The target was the exodeoxyribonuclease 7 small subunit from Mycobacterium avium: MANNKKDEQAAAATPISRLGYEACRDELIEVVRQLEQGGLDLDASLNLWERGEQLAKRCEEHLAGARKRIEDALAAGEADDD

The starting binder was an antibody Fv: VH: EVQLVQSGAEVKKPGESLKISCKGSGYTFTAYYIGWVRQMPGKGLEWMGIIHPFLSYIRYSPSFQGQVTISADKSITTAYLQWSSLKASDTAMYYCARAFEDVYLDYWGQGTLVTVSS VL: DIVMTQTPLSSPVTLGQPASISCRSSQSLEDVFGEILLSWLQQRPGQPPRLLIYDVSTRASGVPDRFSGSGAGTDFTLKISRVEAEDVGVYYCMQVLEYPHTFGGGTKVEIK

Heavy- and light-chain residues carry the prefixes H: and L:, target residues carry none, and numbering runs sequentially along each chain. All structures and verdicts on binding came from calculation, not from experiment.

The site spanned a loop and neighboring helices. In the loop, Arg18 formed salt bridges with H:Glu101, L:Glu35 and L:Asp55. CDR-H2 lay across an acidic helical patch of Asp26, Glu27 and Glu30, while CDR-L1 met the helical stretch from Arg58 to Arg69. Each mutant was made from the running best and compared with it.

Mutant 1 combined H:p.Val103Ala, L:p.Phe33Arg and L:p.Asp55Lys. H:Val103 and L:Asp55 had contacted Arg18, and L:Phe33 had rested against Arg58, Glu61 and His62. It was a poorer predicted binder and could not be placed reliably on the target. Two new positive charges facing target arginines may have been repelled, though no single mutation could be blamed.

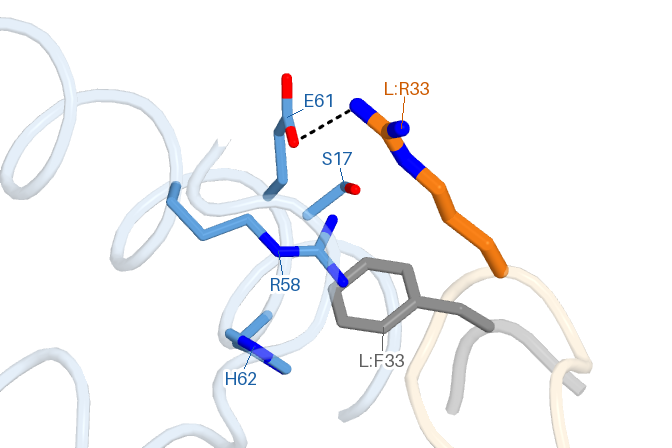
L:p.Phe33Arg is shown near Arg58, Glu61 and His62, with the old side chain gray, the new one orange and target residues blue. Here and below, any dashes link polar atoms that lie close in one sampled model; the text counts only contacts that most of the models share.

Mutant 2 carried L:p.Val32Gln, L:p.Leu37Gln and L:p.Tyr99Val. The valine had touched His62 and Arg69, the leucine Arg18, and the tyrosine Ala23. Predicted affinity was essentially unchanged, and the starting design was retained. Both glutamines only grazed the target and L:Val99 made no lasting contact, so the original contacts were probably modest contributors, or were offset by new heavy-chain packing on Ala44 and Ser17.

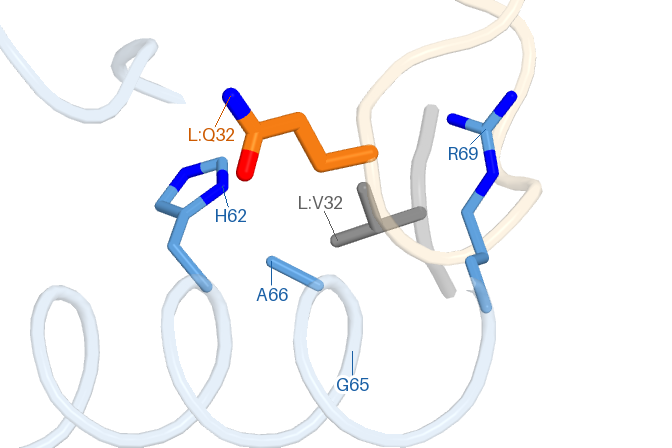
L:p.Val32Gln is shown with His62, Gly65, Ala66 and Arg69.

Mutant 3 had one mutation, L:p.Glu35Asp, shortening a side chain that had formed a salt bridge with Arg18. Predicted affinity rose sharply, and this became the running best. L:Asp35 only brushed Arg18, while H:Asp102 gained packing against Ser17. These contacts did not explain so large a gain, although a shorter acid may have eased crowding around the arginine.

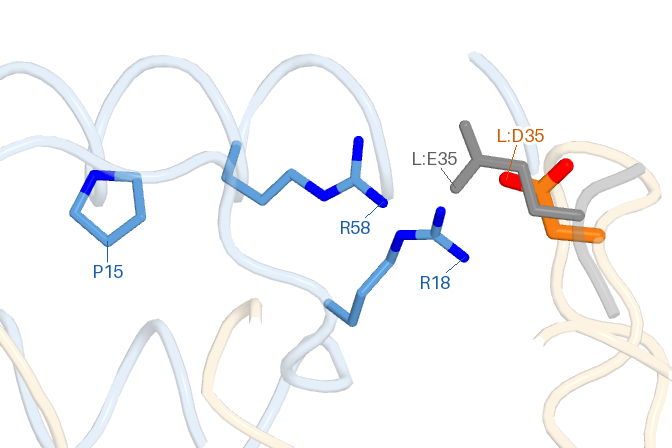
L:p.Glu35Asp is shown with Pro15, Arg18 and Arg58.

Mutant 4 introduced H:p.Phe54Tyr, H:p.Glu101Pro and L:p.Val32Glu. H:Phe54 had covered Ala44, Asn47 and Leu48; H:Glu101 had touched Ile16 and held Arg18 through both backbone and side chain; L:Val32 had met His62, Gly65 and Ala66. The calculation strongly disfavored the combination and gave no dependable pose. Proline lacks both a charge and a backbone NH, making it a plausible but unproven cause.

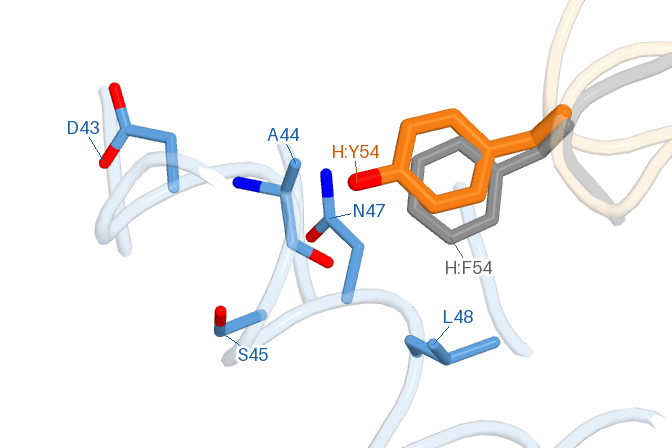
H:p.Phe54Tyr is overlaid on the earlier pose beside Ala44, Asn47 and Leu48.

Mutant 5 replaced the same phenylalanine and valine through H:p.Phe54Gln and L:p.Val32Met, and added L:p.Leu37Asp at a leucine that now only skimmed Arg18. Predicted affinity fell. L:Asp37 formed a salt bridge with Arg18 and L:Met32 kept Gly65 and Ala66, but H:Gln54 left the patch around Leu48, and H:Tyr33 lost Leu19. The lost nonpolar packing may have outweighed the extra ion pair.

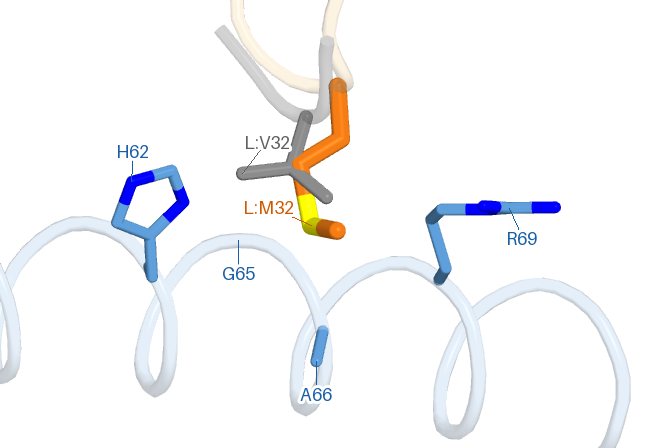
L:p.Val32Met is shown with His62, Gly65, Ala66 and Arg69.

Mutant 6 brought together H:p.Ala31Ser, H:p.His52Phe and L:p.Glu98Gln. The histidine had lightly touched Glu27 and Arg51, while the other two residues had no stable target contact. This was a better predicted binder, and all three mutations joined L:Asp35 in the running best. H:Ser31 hydrogen-bonded to Thr14, H:Phe52 packed against Glu27 and Arg51, and L:Gln98 still had no steady partner. The new heavy-chain contacts probably more than compensated for the loss of the salt bridge between H:Asp102 and Arg51, but this mutant could not apportion the credit.

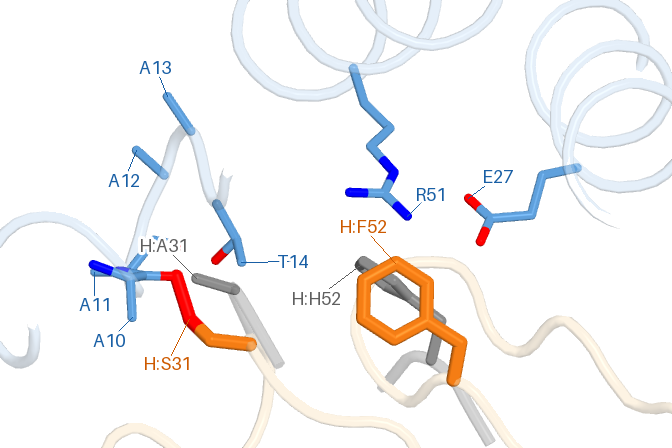
H:p.Ala31Ser and H:p.His52Phe are shown with Thr14, Glu27 and Arg51.

Mutant 7, H:p.Phe52Asn, exchanged the ring lying against Glu27 and Arg51 for a small amide. It was predicted to destabilize the complex greatly. H:Asn52 hydrogen-bonded to Glu27 but no longer reached Arg51, and the binding pose moved. Although both neighbors were charged, a broad ring against their side chains apparently served better than an added hydrogen bond.

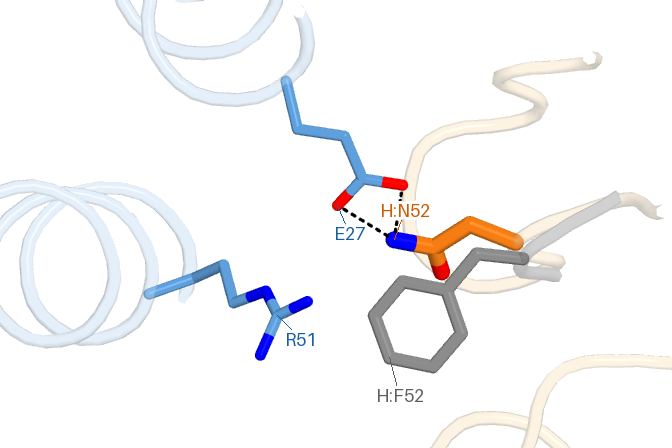
H:p.Phe52Asn is shown with Glu27 and Arg51.

Mutant 8 comprised H:p.Tyr57Phe, L:p.Glu30Ala and L:p.Asp55Thr. The tyrosine had lain on Asp26 and Glu27, the glutamate had grazed Arg69, and the aspartate had paired with Arg18. The result was a much poorer predicted binder. The first two positions kept their contacts, whereas L:Thr55 lost the salt bridge and H:Asp102 lost its hydrogen bonds to the backbone of Ser17 and Arg18. A loosened hold on the loop was the likeliest explanation, though the mutations were not tested separately.

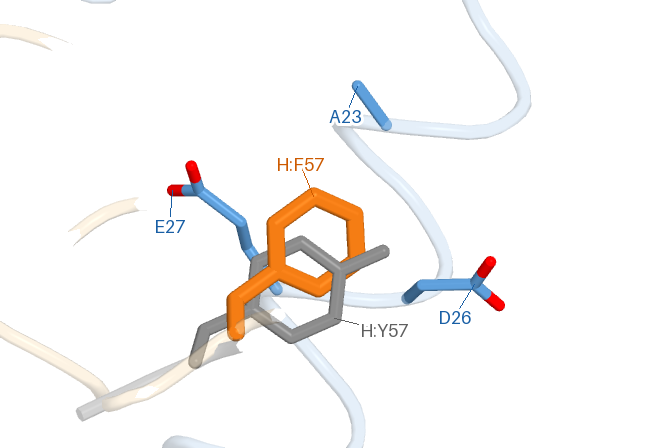
H:p.Tyr57Phe is shown with Ala23, Asp26 and Glu27.

In mutant 9, H:p.Ser31Gln lengthened the residue that had hydrogen-bonded to Thr14. The calculation disfavored it. H:Gln31 made only glancing contact with Thr14, and H:Leu55 lost its packing on Glu30. Since alanine had also lacked the hydrogen bond, the position seemed to suit a side chain that was both short and polar.

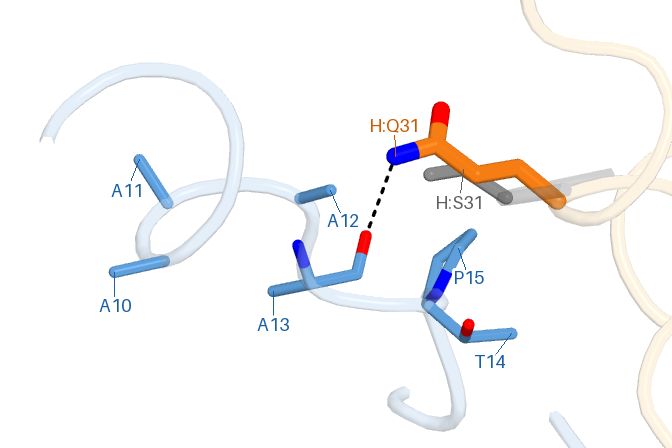
H:p.Ser31Gln is shown beside the target stretch from Ala10 to Pro15.

Mutant 10 combined H:p.Phe52Asp, H:p.Tyr57Arg and L:p.Val32Gln. The two rings had together covered Asp26, Glu27 and Arg51, and the valine had touched His62, Gly65 and Ala66. Predicted affinity fell steeply, with no trustworthy pose to inspect. L:Gln32 had been tolerated in mutant 2, which suggested that the trouble lay in removing the rings or placing an acid beside Glu27.

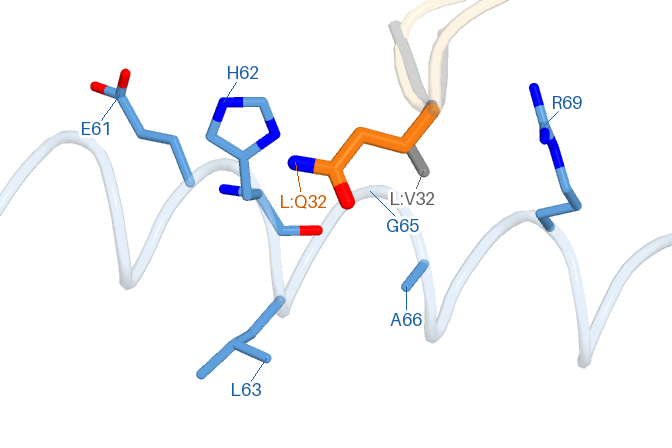
L:p.Val32Gln is overlaid on the earlier pose near His62, Gly65, Ala66 and Arg69.

Mutant 11 carried H:p.Thr28Asp, at a CDR-H1 residue that had rested on Ala11. It was heavily disfavored by the calculation. H:Asp28 found no stable contact, and H:Asp102 again lost its bonds to the loop backbone. A carboxylate is a poor partner for alanine's methyl group, but that small contact alone hardly accounted for the size of the effect.

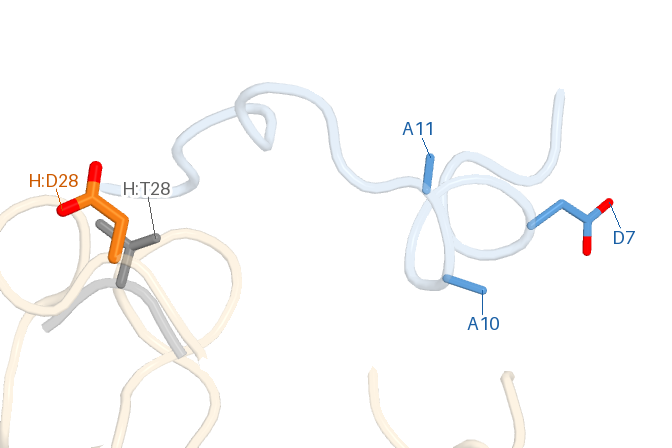
H:p.Thr28Asp is shown with Asp7, Ala10 and Ala11.

Mutant 12, H:p.Glu101Phe, altered the CDR-H3 residue that had touched Ser17 and held Arg18 by a salt bridge and a backbone-to-backbone hydrogen bond. Predicted affinity dropped by a wide margin. The ring packed against Pro15 and Arg18, but both polar links disappeared and the binder shifted, bringing H:Arg59 near Glu22 and the like-charged Arg25. Nonpolar bulk seemed unable to replace those links.

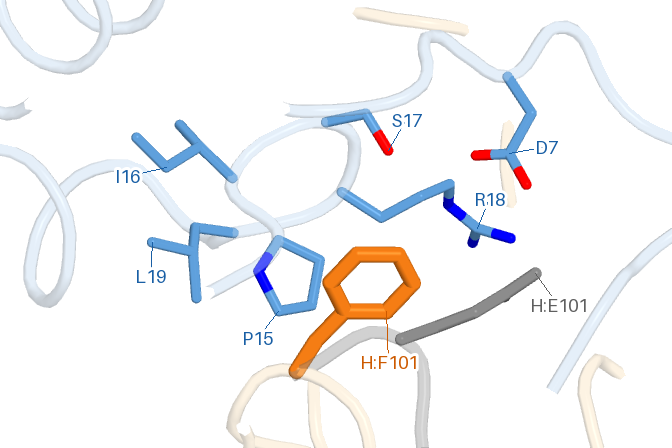
H:p.Glu101Phe is shown with Asp7 and the stretch from Pro15 to Leu19.

In mutant 13, L:p.Phe33His changed the ring that had lain against Arg58, Glu61 and His62. This was a far poorer predicted binder. L:His33 kept Glu61 and His62 and hydrogen-bonded to Arg58, yet the pose changed and H:Asp102 let go of the loop backbone. The larger, less polar phenyl ring probably seated CDR-L1 better on this helix.

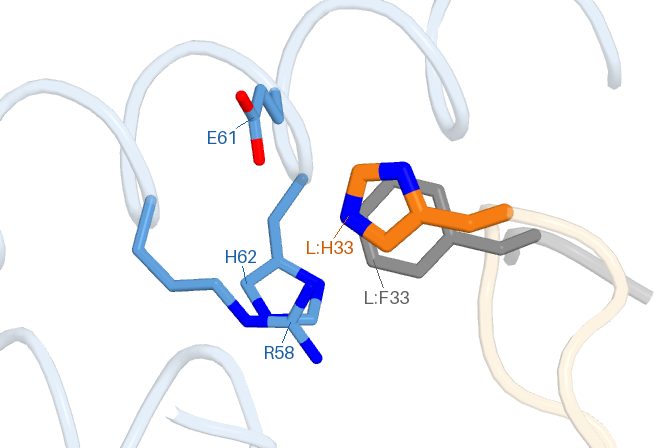
L:p.Phe33His is shown with Arg58, Glu61 and His62.

Mutant 14 introduced H:p.Thr28Phe, H:p.Tyr57Lys and H:p.Glu101Thr. The threonine had contacted Ala11, the tyrosine Asp26 and Glu27, and the glutamate Ser17 and Arg18. Together the mutations were predicted to destabilize the complex severely, and the binder's placement was uncertain. Losing H:Glu101 may have been enough, given mutant 12, but the other two could also have contributed.

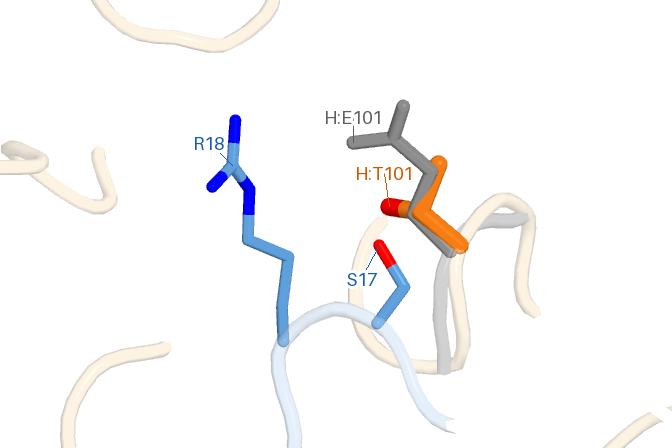
H:p.Glu101Thr is overlaid on the earlier pose beside Ser17 and Arg18.

Mutant 15 changed CDR-L1 with L:p.Asp31Glu, L:p.Phe33Met and L:p.Asp35Ser. In the running best, L:Asp31 had a backbone hydrogen bond with Arg69, L:Phe33 covered Arg58, Glu61 and His62, and L:Asp35 by now formed a salt bridge with Arg18. Predicted affinity fell sharply. In a displaced pose, L:Glu31 paired with Arg58, L:Met33 touched only Glu61, and L:Ser35 hydrogen-bonded to Arg18. The new ion pair apparently could not make up for thinner packing and the missing charge beside Arg18.

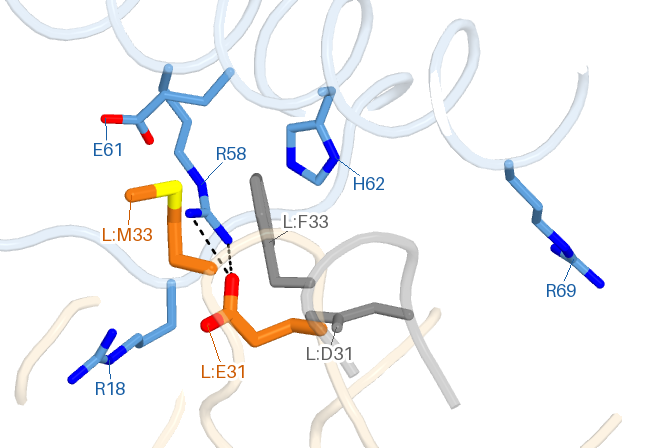
L:p.Phe33Met and L:p.Asp31Glu are shown with Arg18, Arg58, Glu61, His62 and Arg69.

Mutant 16, H:p.Glu101Asp, removed one methylene from the acid that had engaged Ser17 and Arg18. The calculation strongly disfavored it. H:Asp101 kept both the salt bridge and the backbone hydrogen bond with Arg18, but the binder moved, H:Asp102 lost its bonds to the loop backbone, and L:Asp35 no longer packed against Arg18. Holding the arginine with a shorter side chain may have pulled the neighboring contacts out of register.

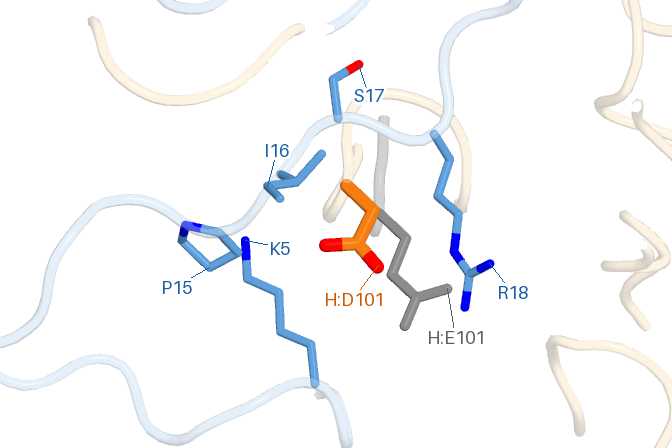
H:p.Glu101Asp is shown with Lys5 and the stretch from Pro15 to Arg18.

The best design overall was mutant 6: VH: EVQLVQSGAEVKKPGESLKISCKGSGYTFTSYYIGWVRQMPGKGLEWMGIIFPFLSYIRYSPSFQGQVTISADKSITTAYLQWSSLKASDTAMYYCARAFEDVYLDYWGQGTLVTVSS VL: DIVMTQTPLSSPVTLGQPASISCRSSQSLEDVFGDILLSWLQQRPGQPPRLLIYDVSTRASGVPDRFSGSGAGTDFTLKISRVEAEDVGVYYCMQVLQYPHTFGGGTKVEIK

It carried H:p.Ala31Ser, H:p.His52Phe, L:p.Glu35Asp and L:p.Glu98Gln. It was a far better predicted binder than the starting design, although its interface was modelled with only moderate confidence.

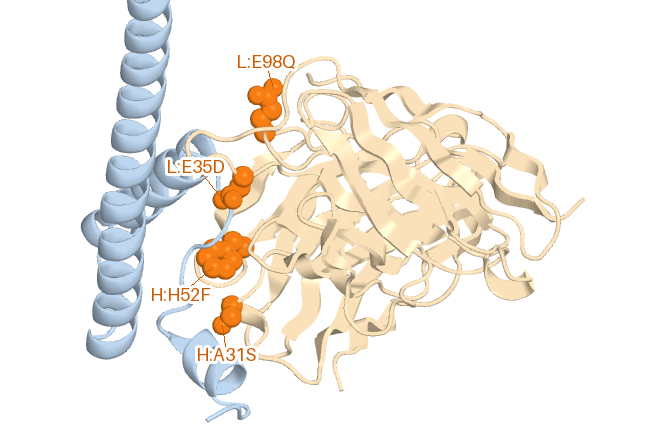
The whole final complex is shown with the target pale blue, the binder pale orange and side chains that differ from the start as orange spheres.

The predictions favored a precisely fitted acidic cluster around Arg18, made of H:Glu101, L:Asp35 and L:Asp55, with H:Val103 alongside and H:Asp102 bonded to the backbone of Ser17 and Arg18. Length mattered even at constant charge: glutamate was preferred at H:101 and aspartate at L:35. On the helices, the predictions favored phenylalanine at H:52 and L:33, lying against charged side chains. H:Tyr33, H:Phe54, H:Leu55 and H:Tyr57 supplied further contacts, though none was tested alone. Toward the target's N-terminus, small uncharged residues were preferred, with H:Thr28 on Ala11 and H:Ser31 on Thr14.

The changes to avoid, by the same predictions, were trading either key phenyl ring for a smaller hydrogen-bonding group, replacing H:Glu101, lengthening H:Ser31 and putting an acid at H:28. Combined mutants also argued, less directly, against removing the charge of L:Asp55 or placing a basic residue at H:57, despite the acidic patch facing it.